# Nanobody variants against a Burkholderiales thiol peroxidase

The most distinctive residue at this site is a methionine on one of the target's loops, with a tyrosine and a tryptophan from the binder's framework gathered around it. The target is a thiol peroxidase, an atypical 2-Cys peroxiredoxin from Burkholderiales, and the binder is a nanobody (VHH). All the structures and binding effects described here are predicted by computation, and none has been measured.

Target sequence: MTRLTLKGTPVYTEGHLPVVGHEAPKFTLTGKDLVDVGLEQFGMQRKLLNIVPSLEMPTCAASLRRFNDHARQTPGTVVLSISHDLPFATQSRIDAAQLDRVVALSLFRSPHFARAYGVDIVSGPLKGLTARAVLVLDGHNRVLHAQLVREITDEPDYALAAAALTRSC

Starting nanobody: EVQLVESGGGLVQPGGSLTLSCAASGSIFRDYEVAWYRQAPGKKRELVAGITSGGIQLYMDSVKGRFTISRDNAKNSVYLQMNSLRAEDTAVYYCAAFRLLSPGALTYWGQGTLVTVSS

Computed backbone of the complex, before any changes:
């Protein structure tokens, strides 16, 4: 059980974030049009996993724009935005904001993801949502960078995530 | 669909240069990002350099300053200029084209071209 905060109030998650150098847990999440999307469908691209409680939270929306802008400068990279938001809501937000490097994936019918990634909130008002985390995976889905955001309203370390996208093996 | 053909590989001495080409046929190539990957003997395929549809370049640290990627959308081609080649650059080089317009990526691969750097 990992201790985080929401505006200073303790929040607990189950499991541990995937470890740098290890293969990331496989998943199947729900994309636009309710289509199942597996991690393997992104091939040899580098993947930035932007895991958030909800894109309706302002700092989560800000992170998504920042990562989209960075991905526009980083060929061979896809941003996977992962939350419990329904696919309809996330796709509408992405379209309205013109986030052309983001693939929105929903956990709404994928109960195993949050525990496998160690982001399952089990206490407090956000129970049932995910913590905030950023992972960078190489083309073989091995973890190059992993950050669990300790205060849920804080933004992730954009510079460390960006550096991982250009790191040679 | 897009078909990719790499060319320009060969044998070269350390310190030498080669230009690889990736020629595309089929759909609207200009909408795709293109990246070069390489696979050395006994190693996994790794990203080398990439270029966006708008021409923004990215280089892995191992090749930055030595390799230059460019694209010519009129010829549906992407080029990798490789200078100051080293033995560790020996690999089969692949180009790949990506498009992010739907869940999952549309990814097309070439067949690869061999680059050997040896005395």
């Amino acid at each position: 059980m990992t201790r985080l905060t929401l505006k200073g109030t303790p929040v607990y998650t189950e499991g541990h974030l995937p470890v740098v150098g290890h293969e990331a847990p496989k998943f199947t999440l729900t994309g636009k049009d309710l289509v199942d999307v597996g991690l393997e469908q992104f091939g040899m691209q580098r993947k930035l996993l932007n895991i958030v409680p909800s894109l309706e939270m302002p700092t989560c929306a800000a992170s998504l724009r920042r990562f989209n802008d960075h991905a526009r400068q980083t060929p061979g990279t896809v941003v996977l935005s992962i939350s419990h938001d329904l696919p309809f809501a996330t796709q509408s937000r992405i379209d309205a904001a013109q986030l052309d490097r983001v693939v929105a994936l929903s956990l709404f019918r994928s109960p195993h993801f949050a525990r496998a990634y160690g982001v399952d909130i089990v206490s407090g008002p956000l129970k049932g949502l995910t913590a905030r985390a950023v992972l960078v995976l190489d083309g073989h889905n091995r973890v190059l960078h992993a950050q669990l955001v300790r205060e849920i309203t804080d933004e992730p370390d954009y510079a460390l995530a960006a550096a991982a996208l250009t790191r040679s093996c | 669909e897009v078909q990719l053909v790499e060319s320009g590989g060969g044998l070269v001495q350390p310190g030498g240069s080669l230009t690889l080409s990736c020629a595309a046929s089929g759909s609207i190539f200009r909408d795709y990002e293109v990246a070069w990957y390489r696979q050395a003997p006994g190693k996994k395929r790794e990203l080398v350099a990439g270029i966006t549809s708008g021409g923004i370049q990215l280089y892995m640290d191992s090749v930055k300053g030595r390799f230059t990627i460019s694209r010519d959308n009129a010829k549906n081609s992407v080029y990798l200029q490789m200078n100051s080649l080293r033995a560790e650059d020996t690999a089969v080089y692949y180009c790949a084209a990506f498009r992010l317009l739907s869940p999952g990526a549309l990814t097309y691969w070439g067949q690869g071209t061999l680059v050997t750097v040896s005395s």

Numbering runs sequentially along each chain and follows no antibody scheme. Each step edits the parent sequence, meaning the best design so far, and is compared with it. Every edit is in the binder.

## CDR1 and CDR2 at the target's Pro75 loop

Step 1 changes glutamate 33 to leucine in CDR1, and computed binding goes down sharply. In the parent sequence, Glu33 makes a salt bridge with the target's Arg101 and a hydrogen bond to the backbone of target Gly76. A hydrocarbon side chain can do neither, which probably leaves those polar groups without a partner. The variant cannot be placed on the target with confidence, so the edit is dropped.

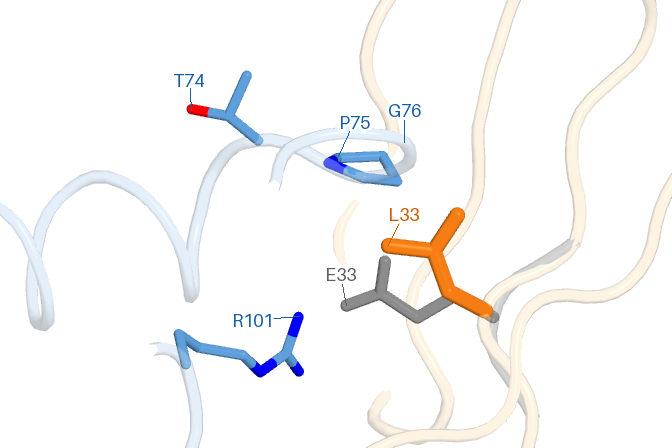
Glutamate 33 to leucine, overlaid on the parent's pose, with the old side chain in gray, the new one in orange and target Thr74, Pro75, Gly76 and Arg101 in blue. Here and below, any dashes link polar atoms that lie close in one sampled model; the discussion ignores those that don't recur across predictions.

In step 2, isoleucine 51 to leucine in CDR2 gives much lower predicted affinity. Ile51 only grazes the target's Pro75, and the leucine variant has no reliable pose. So faint a contact does not explain the loss. One possibility is that the β-branched isoleucine helps hold CDR2 in shape.

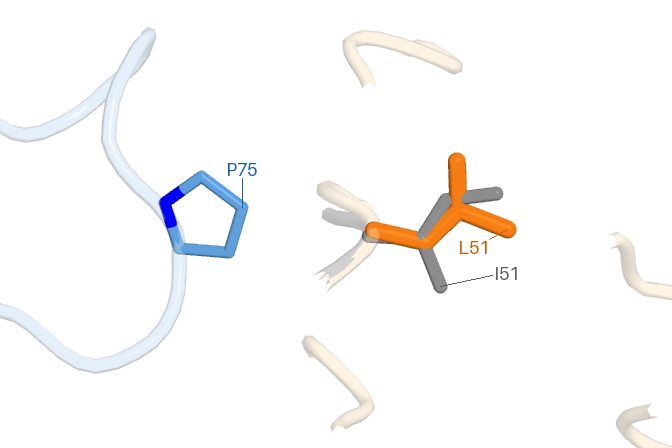
Isoleucine 51 to leucine, beside target Pro75.

## CDR3 and its neighbours across the binding face

Step 3 combines isoleucine 51 to leucine with serine 102 to aspartate in CDR3, and the pair is predicted to diminish binding. Leu51 brushes target Pro75 as isoleucine does, and neither serine nor aspartate at 102 keeps a lasting contact. Nearby, binder Pro103 gains contact with target Phe42, and binder Gly104 forms a backbone hydrogen bond with target Gln41, while binder Leu100 loses target Val78. The drop is smaller than with Leu51 alone, so the aspartate may compensate in part by shifting CDR3. Neither edit is kept.

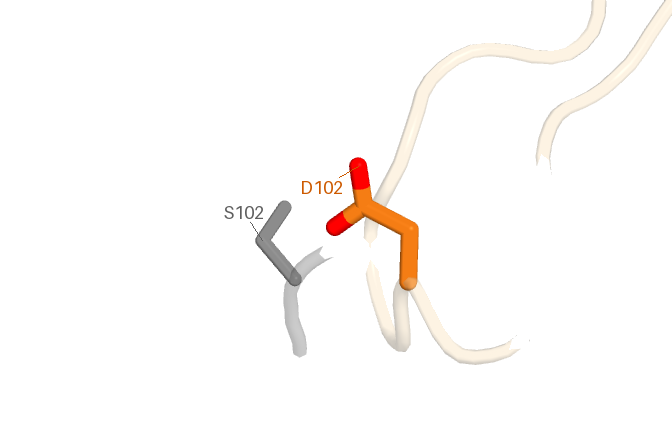
Serine 102 to aspartate, with the old binder overlaid on the new pose and no target residue near enough to draw.

Alanine 105 to leucine, step 4, is predicted to be tolerated, with essentially no change in binding. Ala105 in CDR3 lies at the edge of contact with the target's Gln41, Phe42 and Gln45, whereas the longer leucine rests against Phe42 and Gln45. The extra packing seems to bring no net benefit, and the parent sequence keeps its alanine.

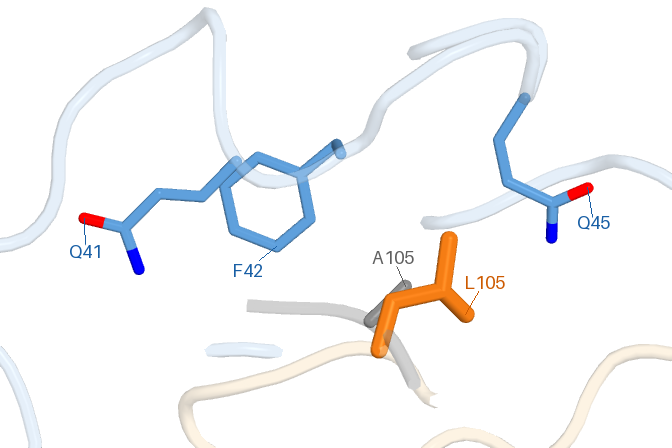
Alanine 105 to leucine, with target Gln41, Phe42 and Gln45.

Step 5 takes glycine 50 to leucine in CDR2 and is predicted to be severely damaging. Even without a side chain, Gly50 lightly touches the target's Pro75. With leucine there, no dependable complex emerges. The likely reason is that the proline needs the space that glycine leaves open.

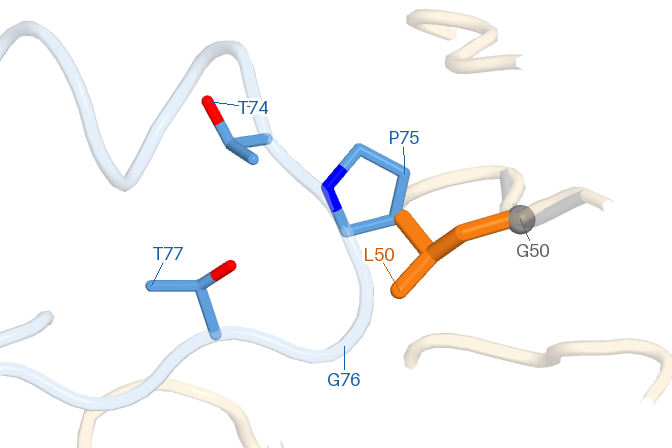
Glycine 50 to leucine, overlaid on the parent's pose near target Thr74, Pro75, Gly76 and Thr77.

With glutamate 33 to tyrosine in step 6, predicted affinity is far lower. The variant has no trustworthy pose in which to look for replacements for the glutamate's links to target Gly76 and Arg101. Tyrosine can form hydrogen bonds and stack against arginine, but it is bulky and neutral. Together with the leucine result, this suggests that the position needs the charge or the shape of glutamate.

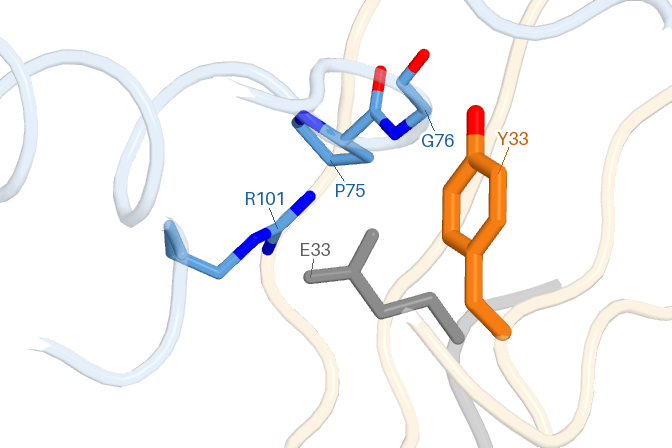
Glutamate 33 to tyrosine, with target Pro75, Gly76 and Arg101.

Step 7 pairs glycine 50 to isoleucine with phenylalanine 98 to serine, and computed binding goes down steeply. In the parent sequence, Gly50 skims target Pro75, while Phe98 in CDR3 lies against target Gln45 and Gly76. The variant's placement is uncertain. Isoleucine may crowd the loop and serine may leave a gap beside it, but the two effects cannot be separated.

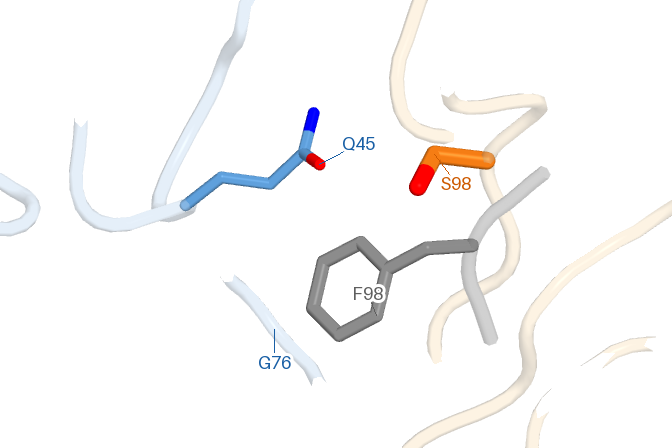
Phenylalanine 98 to serine, with target Gln45 and Gly76.

In step 8, glutamate 33 to tyrosine plus phenylalanine 98 to glutamine is predicted to diminish binding greatly. The binder gives up both the carboxylate facing target Arg101 and the ring covering target Gln45 and Gly76, and it settles into no convincing pose. Since Tyr33 causes a large loss by itself, this says little about glutamine at 98.

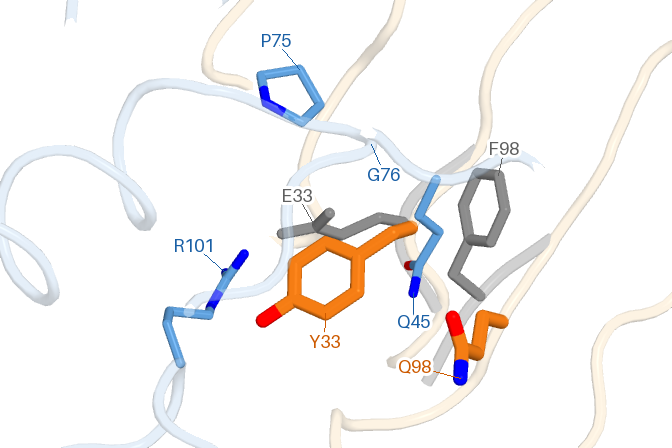
Glutamate 33 to tyrosine and phenylalanine 98 to glutamine, overlaid on the parent's pose with target Gln45, Pro75, Gly76 and Arg101.

Step 9, still made from the starting design, changes phenylalanine 29 to serine and alanine 105 to serine, and computed binding goes up. Position 29 in CDR1 has no persistent target contact before or after. Ala105 grazes target Gln41, Phe42 and Gln45, and Ser105 grazes only Gln41. These contacts do not account for the gain, and neither edit can be credited alone. Both enter the parent sequence.

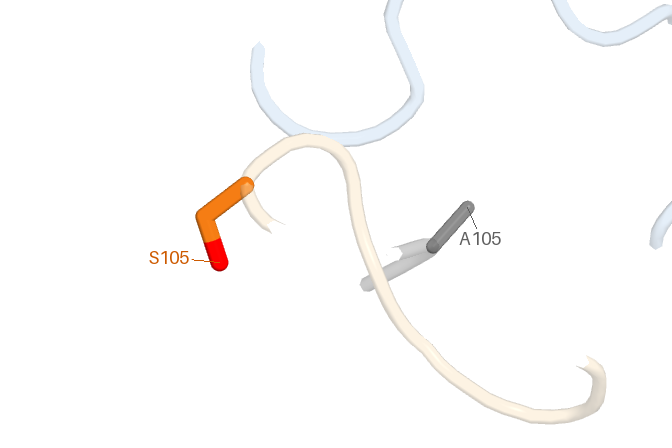
Alanine 105 to serine, with the old binder overlaid on the new pose and no target residue within drawing range.

Phenylalanine 98 to tryptophan, step 10, leaves predicted affinity about where it was. Tryptophan keeps the packing against target Gln45 and Gly76 and adds a hydrogen bond to Gln45. In the framework, binder Asp61 trades its backbone hydrogen bond to target Ser168 for packing and a hydrogen bond with target Thr166. Either aromatic ring appears to serve, and Phe98 stays.

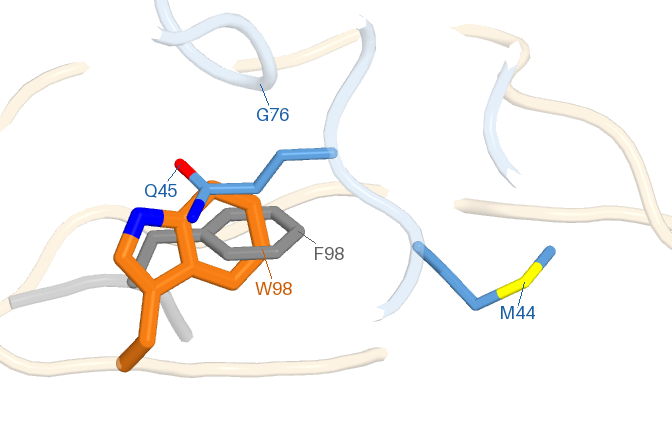
Phenylalanine 98 to tryptophan, with target Met44, Gln45 and Gly76.

Step 11 joins glutamate 33 to tyrosine with glycine 104 to serine, a combination predicted to be highly damaging. In this parent sequence, Glu33 leans on target Pro75 as well as engaging Gly76 and Arg101, and Gly104 makes glancing contact with target Gln41 and Phe42. As with the other Tyr33 variants, no reliable pose results. Losing the glutamate is probably explanation enough, so the effect of Ser104 remains unknown.

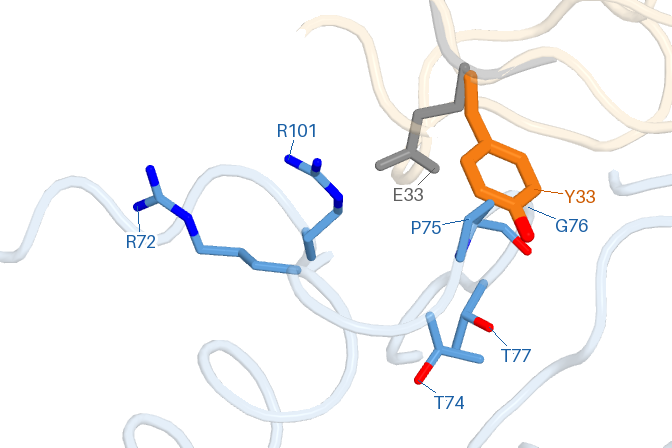
Glutamate 33 to tyrosine, overlaid on the parent's pose among target residues including Pro75, Gly76 and Arg101.

## CDR2 between the target's Gln73 and Thr166

In step 12, isoleucine 56 to leucine sends computed binding far down. Both side chains sit against Gln73 on a target helix. Binder Asp61 loses its backbone hydrogen bond to target Ser168, this time without the new Thr166 contacts seen in step 10. That may contribute, as may the different branching of leucine, but the contacts hardly explain so large a drop. Ile56 is retained.

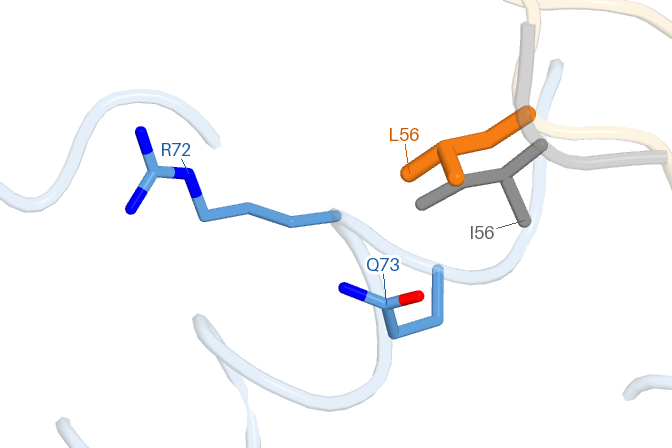
Isoleucine 56 to leucine, with target Arg72 and Gln73.

Step 13 changes leucine 58 to tryptophan, and predicted affinity is lower. Leu58 nestles against the target's Thr74, Pro75 and Thr166. Tryptophan keeps Pro75 and Thr166 but loses Thr74, and the backbone bond from binder Asp61 to target Ser168 disappears again. The large ring may disturb how the adjacent framework meets the target's C-terminal end.

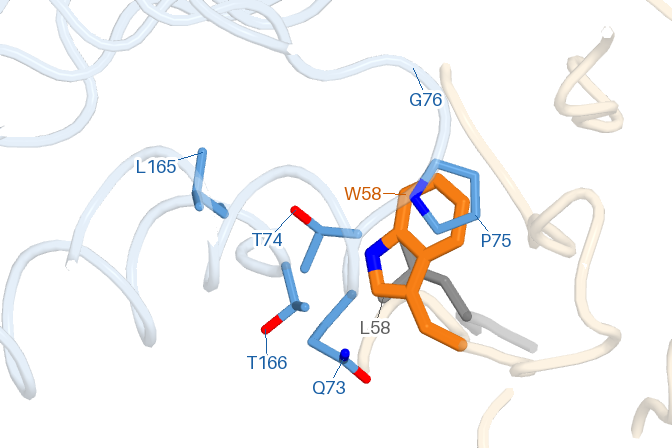
Leucine 58 to tryptophan, among target residues including Thr74, Pro75, Leu165 and Thr166.

Leucine 58 to glycine, step 14, is predicted to boost binding. The leucine's packing against target Thr74, Pro75 and Thr166 gives way to slight contact with Gln73 and Pro75. Elsewhere, however, binder Asp61 gains packing and a hydrogen bond with target Thr166, and binder Arg45 comes against target Met44. A plausible reading is that removing the side chain lets the surrounding surface seat better. Gly58 is carried forward.

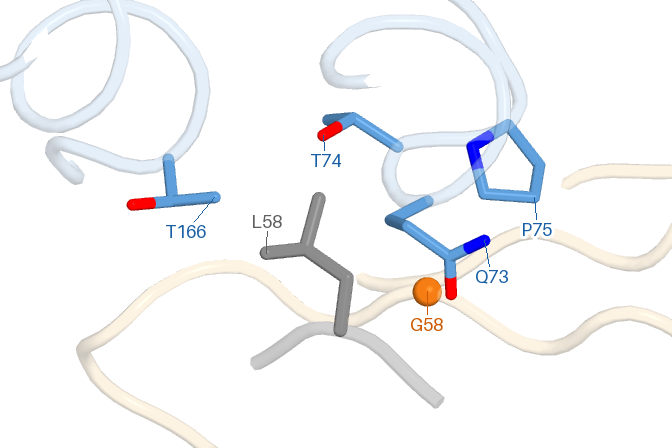
Leucine 58 to glycine, with target Gln73, Thr74, Pro75 and Thr166.

Step 15 takes glycine 58 to isoleucine, and predicted affinity is much lower. Isoleucine reaches target Thr74, Pro75 and Thr166 just as leucine did, while binder Asp61 loses its packing and hydrogen bond with Thr166. Leucine, tryptophan and isoleucine all rank below glycine, which suggests that bulk here costs more than its own contacts return. The parent sequence keeps Gly58.

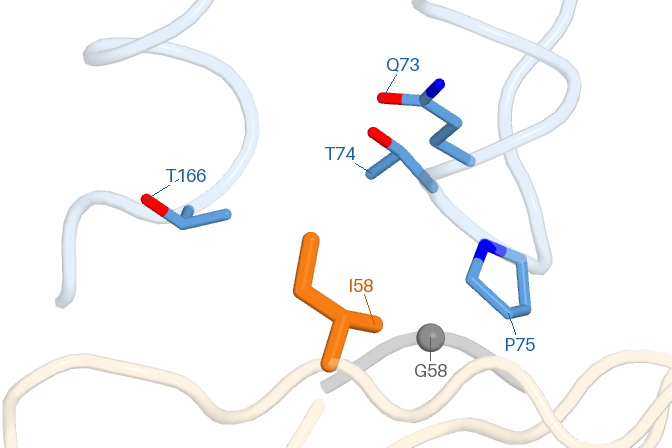
Glycine 58 to isoleucine, with target Gln73, Thr74, Pro75 and Thr166.

## The CDR3 tip near the target's Val35 and Val37

In step 16, proline 103 to threonine gives higher predicted affinity. Pro103 lies against target Val37 and Phe42, whereas Thr103 meets Val35 and makes a backbone hydrogen bond to Gln41. Binder Leu100 picks up target Phe42 and Val103, and binder Ser102 reaches target Lys32. In exchange, binder Gly104 loses its backbone bond with Gln41, and binder Arg45 leaves target Met44. Removing the proline ring frees a backbone NH and relaxes the loop, which may let CDR3 fit this surface more closely. The edit is kept.

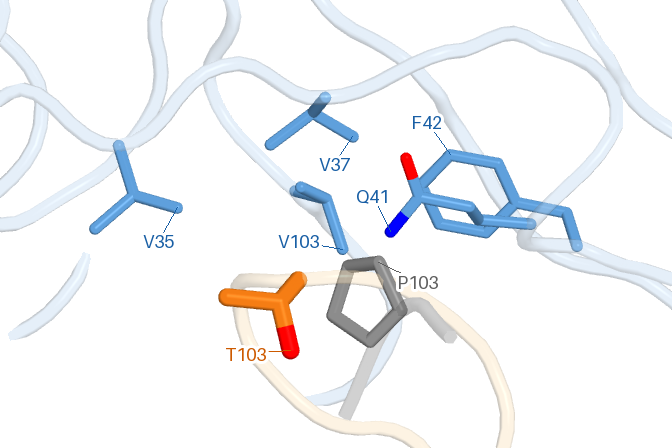
Proline 103 to threonine, with target Val35, Val37, Gln41, Phe42 and Val103.

## The whole interface

The best design overall comes from step 16, with predicted affinity far higher than at the start. It carries phenylalanine 29 to serine, leucine 58 to glycine, proline 103 to threonine and alanine 105 to serine, and its interface is modelled with confidence.

Final nanobody: EVQLVESGGGLVQPGGSLTLSCAASGSISRDYEVAWYRQAPGKKRELVAGITSGGIQGYMDSVKGRFTISRDNAKNSVYLQMNSLRAEDTAVYYCAAFRLLSTGSLTYWGQGTLVTVSS

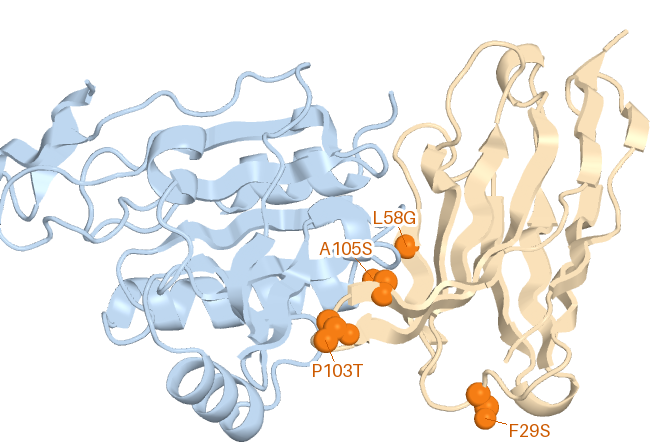
The whole final complex, with the target in pale blue, the binder in pale orange and the side chains that differ from the start as orange spheres.

Around the target's Pro75 loop, the predictions favor a glutamate at binder position 33 to meet target Arg101 and the Gly76 backbone, and an aromatic ring at 98 to cover target Gln45 and Gly76. In CDR2 they prefer glycine at 50 and 58 and isoleucine at 51 and 56. At the CDR3 tip they favor threonine over proline at 103, with binder Leu100 set against the target's Phe42, Val78, Arg101 and Val103. In the final model, binder Ser105 also hydrogen bonds with target Gln41 and Gln45.

The framework supplies much of the remaining interface, although no edit tests it directly. Binder Tyr37 and Trp109 flank target Met44, binder Lys44 and Arg45 meet target His140, and binder Met60, Asp61 and Ser62 lie along target Thr166 and Ser168.

The predictions argue against replacing Glu33 with a large neutral residue, adding bulk at 50 or 58, and treating leucine as interchangeable with isoleucine at 51 or 56. They favor a binder that pairs a carboxylate with the target's Arg101 and leaves room around its Pro75.